A methionine sits midway along one helix of this bacterial acyl-carrier protein, among other nonpolar side chains and several glutamates. That helix, part of another and a nearby loop form the site for an antibody Fv.

Target: MADAALKDQLKAIISKATGGAVSVAAIGDDVALMDLGVDSMAALEVVMELEMQFGVSITDMEAGKEAFTSINSLANFVEANRS

Starting design: VH: QVQLVQSGAEVKKPGSSVKVSCKASGGTFSTYLISWVRQAPGQGLEWMGWISPVFGLTNYAQKFQGRVIITADESSNTAYMELNSLKSEDTAVYYCAKHAYFRDDDNPGVLVSVIDIWGQGTMVTVSS VL: DIVLTQTPLSLPVSLGDQASISCRSSQSVLDSNGRTYLHWYLQKPGQSPKLLIYKISDRASGVPDRFSGSGSGTDFTLKISRVEAEDLGVYFCSQSLFLRWVTFGAGTKLELK

Backbone model:
């Protein structure tokens, strides 16, 4: 299961990408990020942050949608691709 | 090394449309943010809009809303800018340009961007 | 409705002169967590613009240290300590709000007297 520290990092990144509109406390591990109001603009900012912090690239739209399903899916994607 | 190579010069009649291509190489095209910027002869730079290929997101300058269509084809690593209902004042060099990202010095969780890589430009001439 | 006003629009110099170009933003624009940054571009005759200074004062790769940028709020300055022939061209300031908009000043032509 993905490291809890990584999940906390990803929640912080997502919250900041929304300008704090979505609080870290509101982001459950299995909650659909789209249901929390993480829109496409915030998701794009997170994609860019993943490249900068973890060296991880989302290479097409469908991979992006799958990775951004939840914190769990995003953390699994990062773990699978960062090293 | 990222490079942007644009299609060749075009001569168009008023009322027609033009579609300029911008082929990217040297990176991961899906994660680029690509702007289109034009420059009329002897004039300054005018931002037209941007596209993010990974989500198919576009944003257009208000002046061009309704006349410009920016698209991307990930299979060919190519962005396109189409300008409709051309007028003589649309005569300009059209540039595609890629953004780079950096962190805010005071708030490292905040991303900012700057246009850093420009294509060579495409002259579009609109005349009778 | 953000406008960048550059002064002067034309700056005649002799080689070796110090040059100073001003850019003023019509309003201070902040995103929800930060601020916009001002950037400078040089467009030499017949060429595409090239990034010169970003983040107000950071020189792009390969830019000589005779170029310096400064400013805050709505008032920004580009200085060239000793103008060389390769510095001639049009200088544009630019400001952007991430994922929203980009704007440019009208340009300042640096040219020989």
């Amino acid at each position: 299961m993905a490291d809890a520290a990584l999940k906390d990092q990803l929640k912080a990144i997502i919250s900041k990408a929304t300008g704090g509109a979505v609080s870290v406390a509101a982001i459950g591990d299995d909650v659909a990020l789209m249901d929390l109001g993480v829109d496409s603009m915030a998701a794009l900012e997170v994609v860019m942050e993943l490249e900068m912090q973890f060296g991880v690239s989302i290479t097409d739209m469908e991979a992006g949608k799958e990775a951004f399903t939840s914190i769990n899916s995003l953390a699994n994607f990062v773990e699978a691709n960062r090293s | 090394q990222v490079q942007l190579v644009q299609s060749g010069a075009e001569v168009k009649k008023p009322g027609s449309s033009v579609k300029v291509s911008c082929k990217a190489s040297g990176g991961t095209f899906s994660t680029y943010l690509i702007s289109w910027v034009r420059q009329a002869p002897g004039q300054g730079l005018e931002w037209m809009g941007w596209i993010s290929p990974v989500f198919g997101l576009t944003n257009y300058a208000q002046k061009f809303q309704g006349r410009v269509i920016i698209t991307a084809d990930e299979s060919s690593n190519t962005a396109y800018m189409e300008l409709n209902s051309l007028k003589s004042e649309d005569t300009a060099v059209y540039y595609c340009a890629k953004h780079a990202y950096f962190r805010d010095d005071d708030n490292p969780g905040v991303l900012v961007s700057v246009i850093d890589i420009w294509g060579q430009g495409t002259m579009v001439t609109v005349s009778s | 409705d953000i406008v960048l006003t550059q002064t002067p629009l034309s700056l005649p110099v002799s080689l070796g002169d110090q040059a100073s170009i001003s850019c003023r933003s019509s309003q201070s624009v902040l995103d929800s967590n930060g601020r916009t940054y001002l950037h400078w571009y040089l467009q030499k005759p017949g060429q595409s613009p090239k990034l010169l200074i970003y983040k107000i004062s950071d020189r792009a790769s390969g830019v000589p240290d005779r170029f310096s940028g400064s400013g805050s709020g709505t008032d920004f300055t580009l200085k060239i300590s000793r103008v060389e022939a390769e510095d001639l061209g049009v200088y544009f300031c630019s400001q952007s709000l991430f994922l929203r908009w980009v704007t440019f000043g009208a340009g300042t032509k640096l040219e020989l007297k």

All structures and effects on binding here are estimates from a prediction model, and none has been measured. Antibody residues are marked VH or VL and numbered sequentially along each chain; unmarked residues belong to the target. Each mutant is made from, and compared with, the best so far, called the working design.

What does VH Thr28Val/Ser52Asp/Arg103Lys with VL Ser32Thr do? VH Thr28 rests on Ser57, VH Ser52 rests on Leu44, and VH Arg103 forms a salt bridge with Glu49; VL Ser32 has no steady partner. The mutant ranks worse and cannot be placed reliably. A carboxylate beside nonpolar Leu44 may be costly, though no single change is isolated.

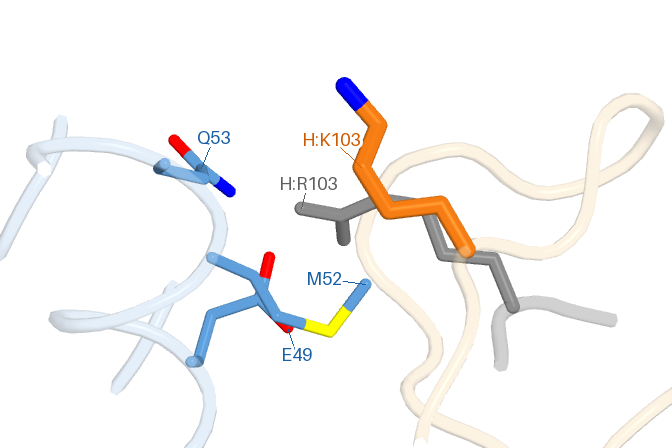
VH Arg103Lys near Glu49, Met52 and Gln53, with the old side chain gray, the new one orange and target residues blue. Here and below, any dashes link polar atoms that lie close in one sampled model; the discussion ignores those that don't recur across predictions.

How does VH Thr28Ser/Ser52Arg fare, at the same Ser57 and Leu44 contacts? It scores level with the working design and is not kept. The pose shifts, and the arginine lies along Leu44 and Met48 to pair with Glu51. Losing the Ser57 contact and hydrogen bonds to Ile58 and Glu51 may cancel that gain.

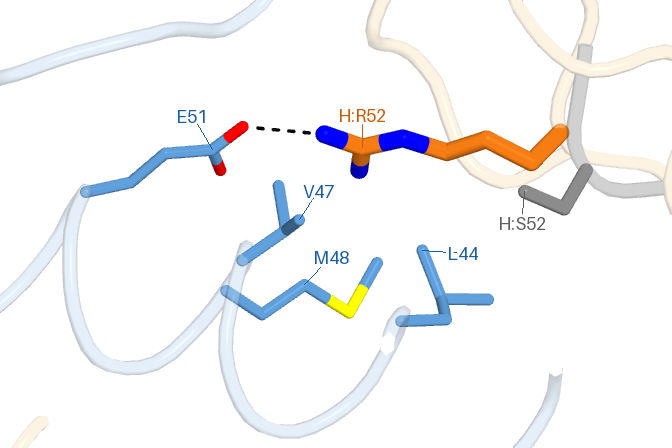
VH Ser52Arg with Leu44, Val47, Met48 and Glu51.

What comes of VH Gly56Ser with VL Ser32Asn/Leu99Arg? VH Gly56 grazes Met61, VL Ser32 has no regular contact, and VL Leu99 leans on Leu44. The calculation disfavors this mutant and leaves its pose uncertain. Trading a leucine–leucine contact for a charged group is a plausible cause.

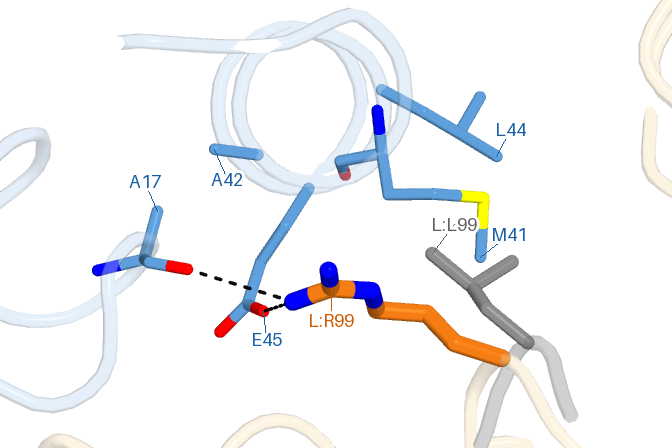
VL Leu99Arg near Met41, Leu44 and Glu45.

Consider VH Trp50Ile/Ser52Leu/Phe55Val/Leu57Gly: what happens when CDR-H2 is reshaped? In order, the old residues touch Met41, Leu44, the Ala43–Leu44–Val47 patch and Ser40. The mutant scores below the working design, with no dependable pose. Three side chains shrink, probably leaving the helix less well covered.

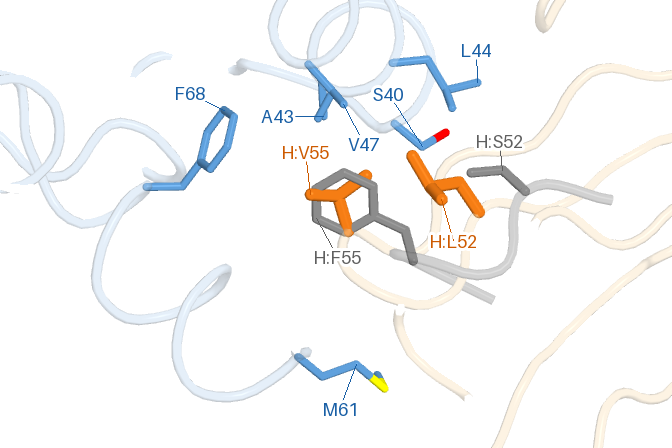
VH Phe55Val/Ser52Leu with Ala43, Leu44, Val47 and Met61.

And VH Ser30Leu/Thr31Phe/Val54Tyr/Phe55Tyr? VH Ser30 hydrogen-bonds to the Ile58 and Thr59 backbone and VH Thr31 to Glu51, while VH Val54 meets Ile58 and VH Phe55 covers its nonpolar patch. This set is computed to be unfavorable, and its placement is unclear. It removes two hydrogen-bonding hydroxyls and may crowd the target's loop.

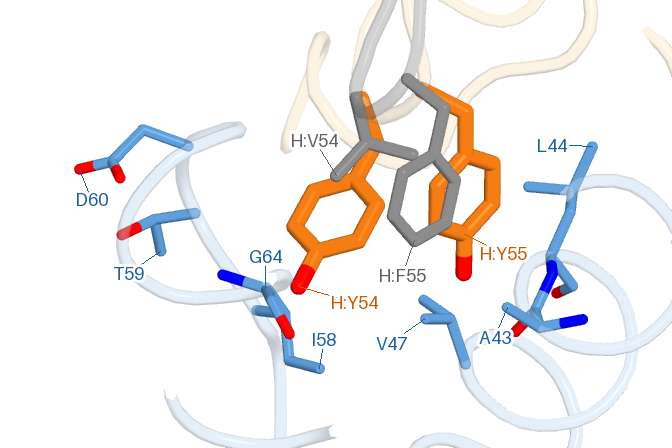
VH Phe55Tyr/Val54Tyr, overlaid on the earlier pose, near Leu44, Val47, Ile58 and Asp60.

What is the effect of VH Val54Leu/Gly109Asn/Val110Tyr? VH Val54 touches Ile58, VH Gly109 skims Lys16 and Glu45, and VH Val110 has no steady contact. The mutant ranks better and becomes the working design. The leucine reaches Val47 and Asp60 as well as Ile58, the asparagine's backbone hydrogen-bonds to Lys16, and the tyrosine brushes that lysine. These additions seem to outweigh the loss of two CDR-H1 hydrogen bonds.

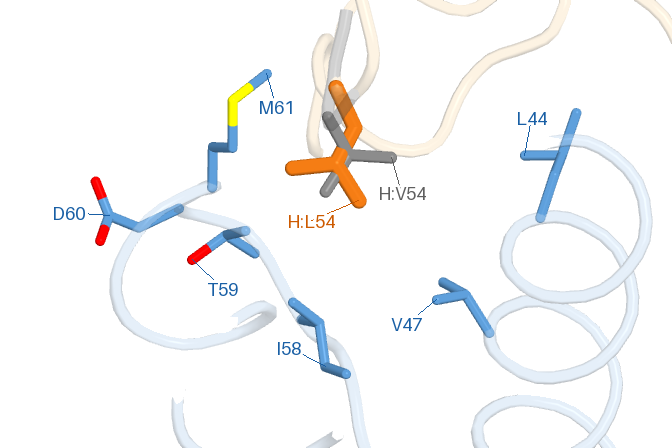
VH Val54Leu with Val47, Ile58 and Asp60.

How about VH Leu54Asn/Leu57Phe? The first leucine spans Val47, Ile58 and Asp60, and the second lies against Ser40 and Met41. By the model, this mutant is far less likely to bind, and no pose is trustworthy. An amide probably suits Val47 and Ile58 poorly, and the ring may add a problem of shape.

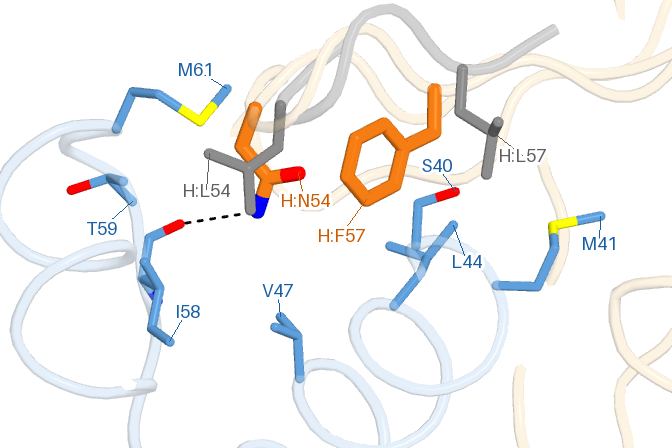
VH Leu54Asn/Leu57Phe near Ser40, Met41, Val47 and Ile58.

Where does VH His99Met/Ala100Leu land, given that neither old residue steadily touches the target? It is favored by the calculation and carried forward. The new residues make no steady contact either, but VH Thr31 gains Thr59, VH Leu57 gains Leu44, and VH Leu54 trades Val47 for Met61. The effect is presumably indirect, perhaps through the shape of CDR-H3.

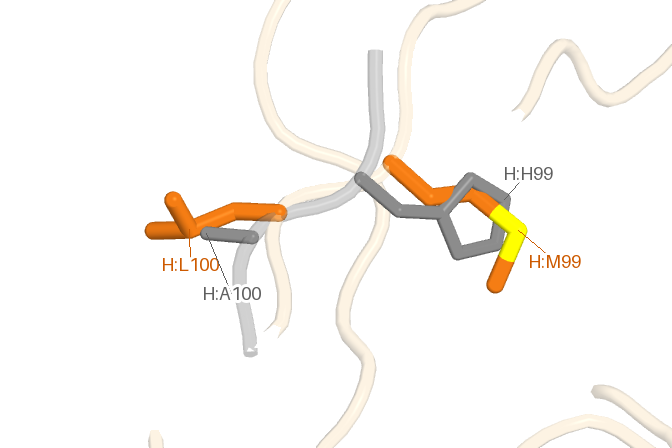
VH His99Met/Ala100Leu, with no target residue close enough to draw.

What about VH Leu57Tyr with VL Leu99Thr? VH Leu57 now covers Ser40, Met41 and Leu44, and VL Leu99 meets Glu45 and Met48. The pair ranks far worse, without a reliable pose. One side chain grows and the other shrinks, both becoming more polar, so either could spoil the fit against the helix.

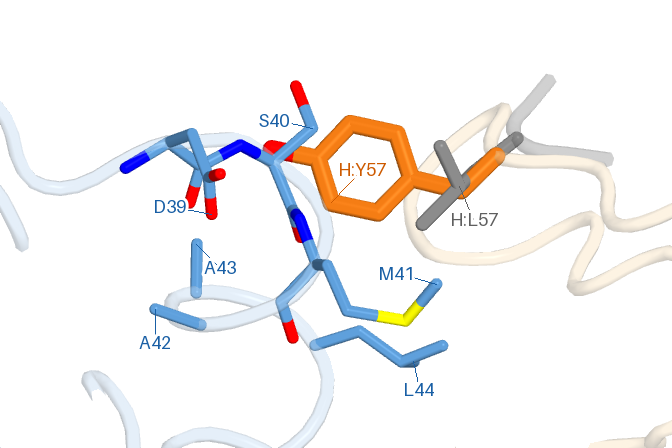
VH Leu57Tyr, overlaid on the earlier pose, with Ser40, Met41 and Leu44.

How does VH Leu57Tyr/Arg103Asp with VL Arg100Lys compare? VH Leu57 has those same three contacts, VH Arg103 pairs with Glu49 but lies near positive Lys16, and VL Arg100 grazes Met41. The mutant scores far below the working design and cannot be positioned with confidence. The tyrosine, shared with the previous mutant, is a suspect, so the aspartate's own effect is unknown.

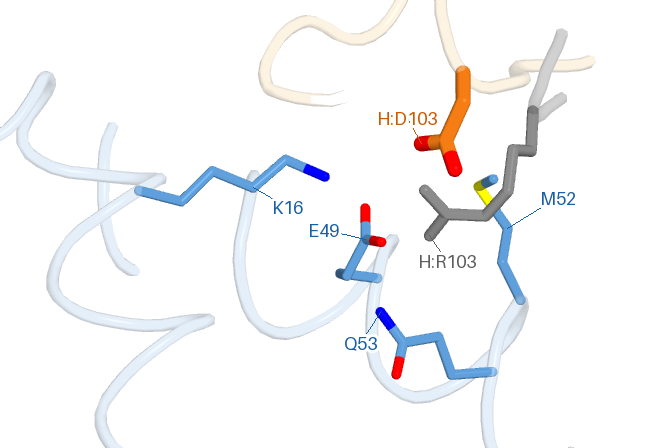
VH Arg103Asp near Lys16, Glu49, Met52 and Gln53.

What follows from VH Thr28Phe/Ser30His with VL Leu99Phe? VH Thr28 rests on Thr59, VH Ser30 hydrogen-bonds to that residue's backbone, and VL Leu99 touches Glu45 and Met48. The result is computed to be strongly unfavorable, with the pose unresolved. Three rings may be too bulky for these positions.

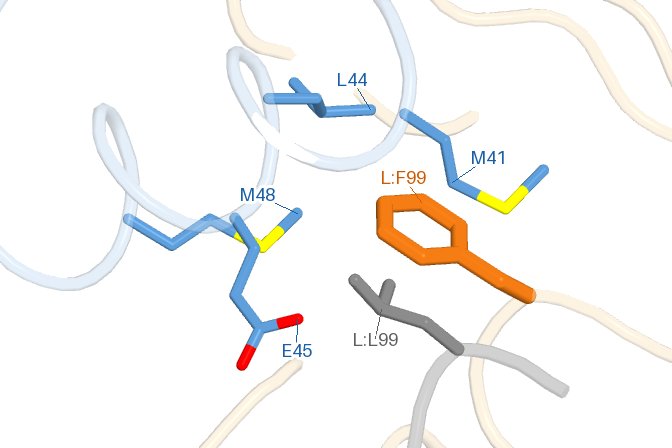
VL Leu99Phe with Met41, Leu44, Glu45 and Met48.

What does VH Leu57Phe/Tyr101Glu/Leu111Tyr bring? VH Leu57 covers Ser40, Met41 and Leu44. VH Tyr101 lies over Met48 and Met52 and hydrogen-bonds to Glu51, while VH Leu111 meets Glu49 and Met52. The mutant ranks worse. The phenylalanine keeps the leucine's contacts, and the new tyrosine hydrogen-bonds to Glu49, but the glutamate retains only Met48. Putting an acid where a hydroxyl bonded to Glu51 is a likely cost.

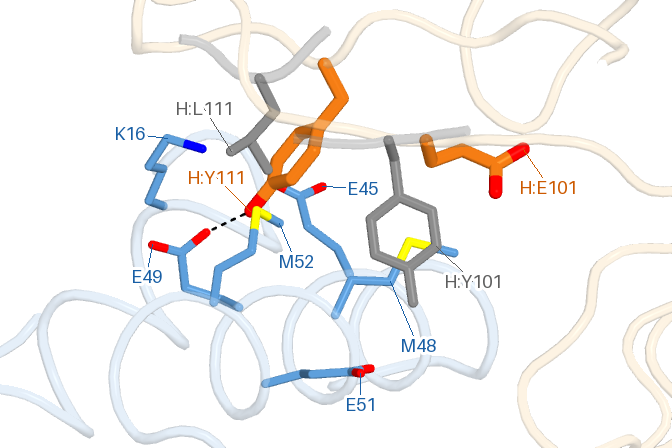
VH Leu111Tyr/Tyr101Glu with Met48, Glu49, Glu51 and Met52.

And VH Thr31Val/Tyr101Asn/Leu111Ile with VL Phe98Leu? VH Thr31 touches Thr59, VH Tyr101 and VH Leu111 have the partners just described, and VL Phe98 covers Glu45 and Met48. The calculation disfavors it. The isoleucine preserves its contacts, but the valine only skims the loop, the asparagine hardly reaches the methionines, and the leucine loses Met48. Removing two rings from around Met48 probably matters.

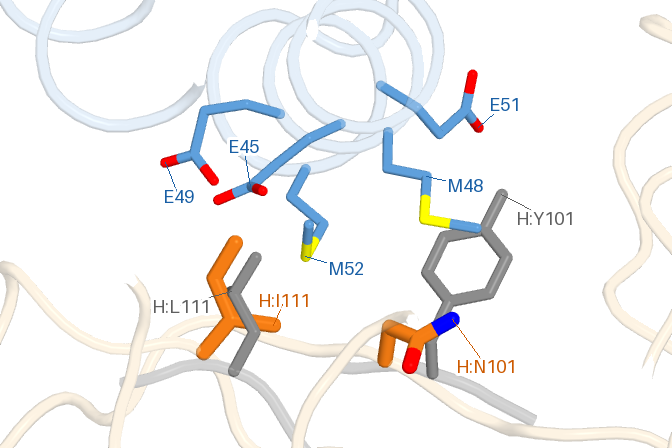
VH Leu111Ile/Tyr101Asn with Met48, Glu49, Glu51 and Met52.

How does VH Tyr101Leu/Leu111Val do, at two positions that share Met52? It is much less likely to bind, by the model, which settles on no clear pose. Both replacements are nonpolar but smaller, and leucine cannot hydrogen-bond to Glu51, suggesting that nonpolar character alone is not enough.

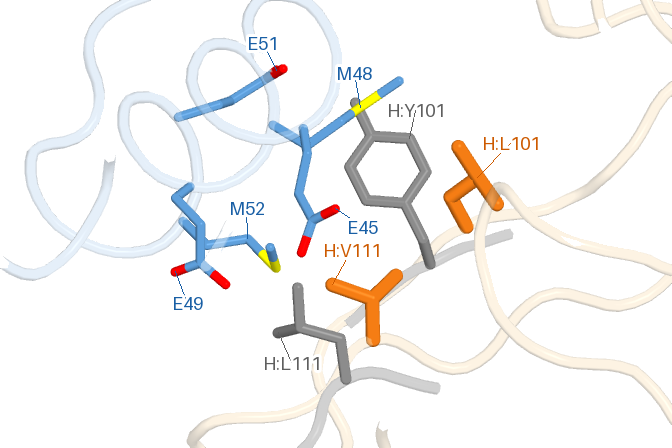
VH Leu111Val/Tyr101Leu near Met48, Glu51 and Met52.

What happens with VH Arg103Glu/Tyr110Thr? The arginine sits between its partner Glu49 and the like-charged Lys16, which the tyrosine just brushes. This mutant scores above the working design and replaces it. The glutamate rests on Met52, the threonine skims Lys16 and Glu49, and VH Asn109 exchanges its hydrogen bond for packing against Ile13 and Lys16. Relieving repulsion with Lys16 may help, but the glutamate is itself near Glu49, so charge does not fully explain the result.

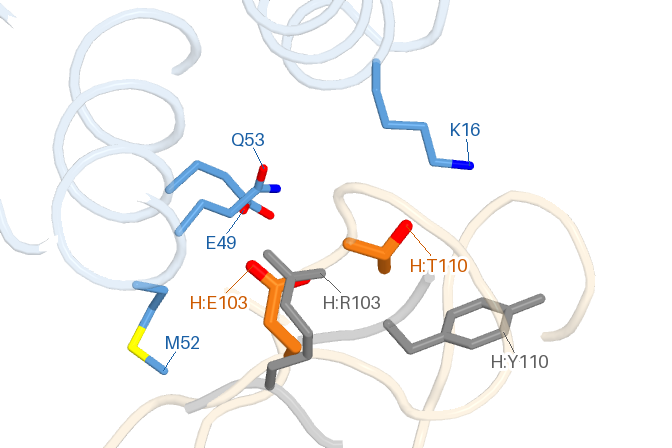
VH Arg103Glu/Tyr110Thr with Lys16, Glu49, Met52 and Gln53.

Where does VH Leu57Phe/Glu103Arg stand? The leucine touches Ser40, Met41 and Leu44, and the glutamate touches Met52 close to Glu49. The mutant ranks far worse. The salt bridge returns, but the phenylalanine keeps only Ser40, and neighboring residues lose Ala43 and Met61. The bridge apparently cannot make up for the lost packing.

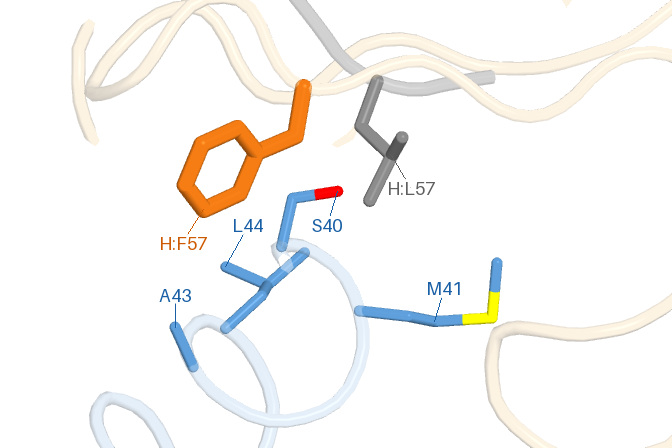
VH Leu57Phe with Ser40, Met41, Ala43 and Leu44.

What results from VH Ser30Tyr with VL Phe98Leu? The serine hydrogen-bonds to the Thr59 backbone, and the phenylalanine spans Glu45 and Met48. The calculation strongly disfavors the pair. The tyrosine leans on Thr59 without that bond, VH Thr31 and VH Leu54 lose Thr59, and the new leucine keeps only Met48. The tyrosine's bulk may push its neighbors off the loop.

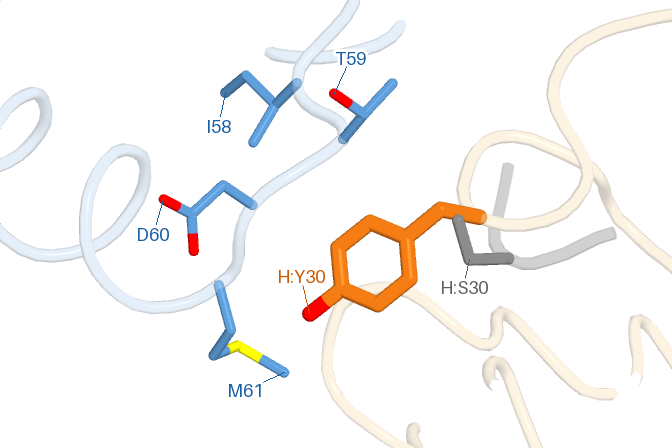
VH Ser30Tyr near Ile58, Thr59 and Asp60.

What does VH Gly56Asp with VL Asn33Asp/Ser96Thr/Leu97Asp do? VL Asn33 grazes Lys16, and the others have no steady contact. The set is computed to be favorable and is kept. None of the new residues holds a contact, yet VL Arg35 now pairs with Glu45 and hydrogen-bonds to the Lys16 backbone, and VH Glu103 bonds to Gln53. The loops may have been repositioned, though no one change can take the credit.

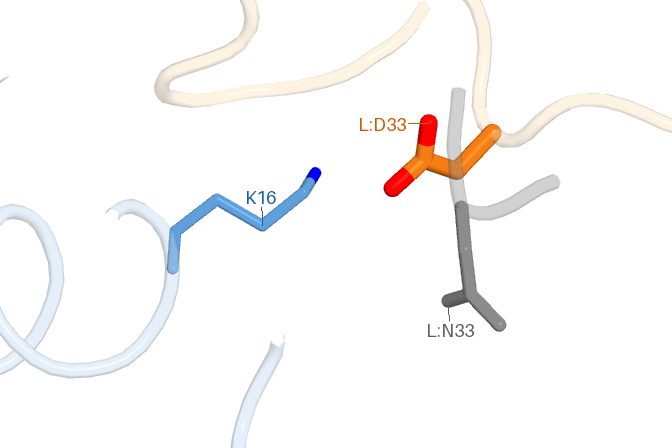
VL Asn33Asp with Lys16.

That mutant is the best overall, ranking far better than the start, with a confidently predicted interface. It carries VH Val54Leu/Gly56Asp/His99Met/Ala100Leu/Arg103Glu/Gly109Asn/Val110Thr and VL Asn33Asp/Ser96Thr/Leu97Asp.

Final design: VH: QVQLVQSGAEVKKPGSSVKVSCKASGGTFSTYLISWVRQAPGQGLEWMGWISPLFDLTNYAQKFQGRVIITADESSNTAYMELNSLKSEDTAVYYCAKMLYFEDDDNPNTLVSVIDIWGQGTMVTVSS VL: DIVLTQTPLSLPVSLGDQASISCRSSQSVLDSDGRTYLHWYLQKPGQSPKLLIYKISDRASGVPDRFSGSGSGTDFTLKISRVEAEDLGVYFCSQTDFLRWVTFGAGTKLELK

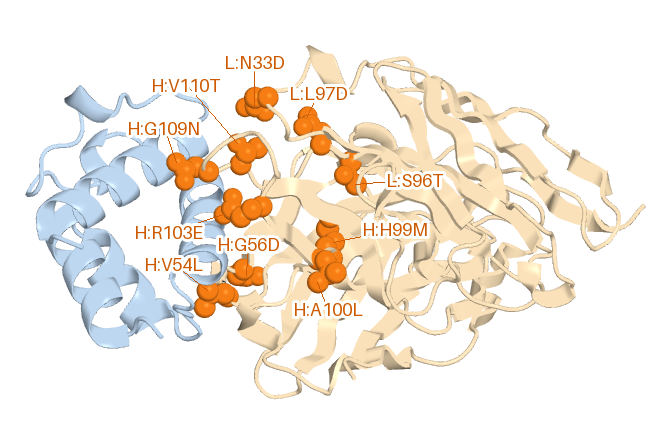
The final complex, target pale blue and antibody pale orange, with side chains that differ from the start as orange spheres.

Because changes always come in groups, preferences at single positions are inferences. The predictions favor nonpolar cover along Met41, Leu44, Val47 and Met48, supplied by VH Trp50, VH Phe55, VH Leu57, VH Leu111, VL Phe98 and VL Leu99. VH Tyr101 suits its place by covering Met48 and Met52 while hydrogen-bonding to Glu51. The loop from Ile58 to Asp60 is best met by leucine at VH 54 and small hydroxyl side chains at VH 28, 30 and 31.

Around Lys16, Glu45 and Gln53, the model favors polar partners: VH Glu103, VH Asn109, VH Thr110 and VL Arg35. A salt bridge to Glu49 appears dispensable, and residues away from the interface can still help. The predictions argue against rings at VH 57, bulk in CDR-H1, and smaller or more polar replacements for VH Tyr101 and the nonpolar residues that cover the helix.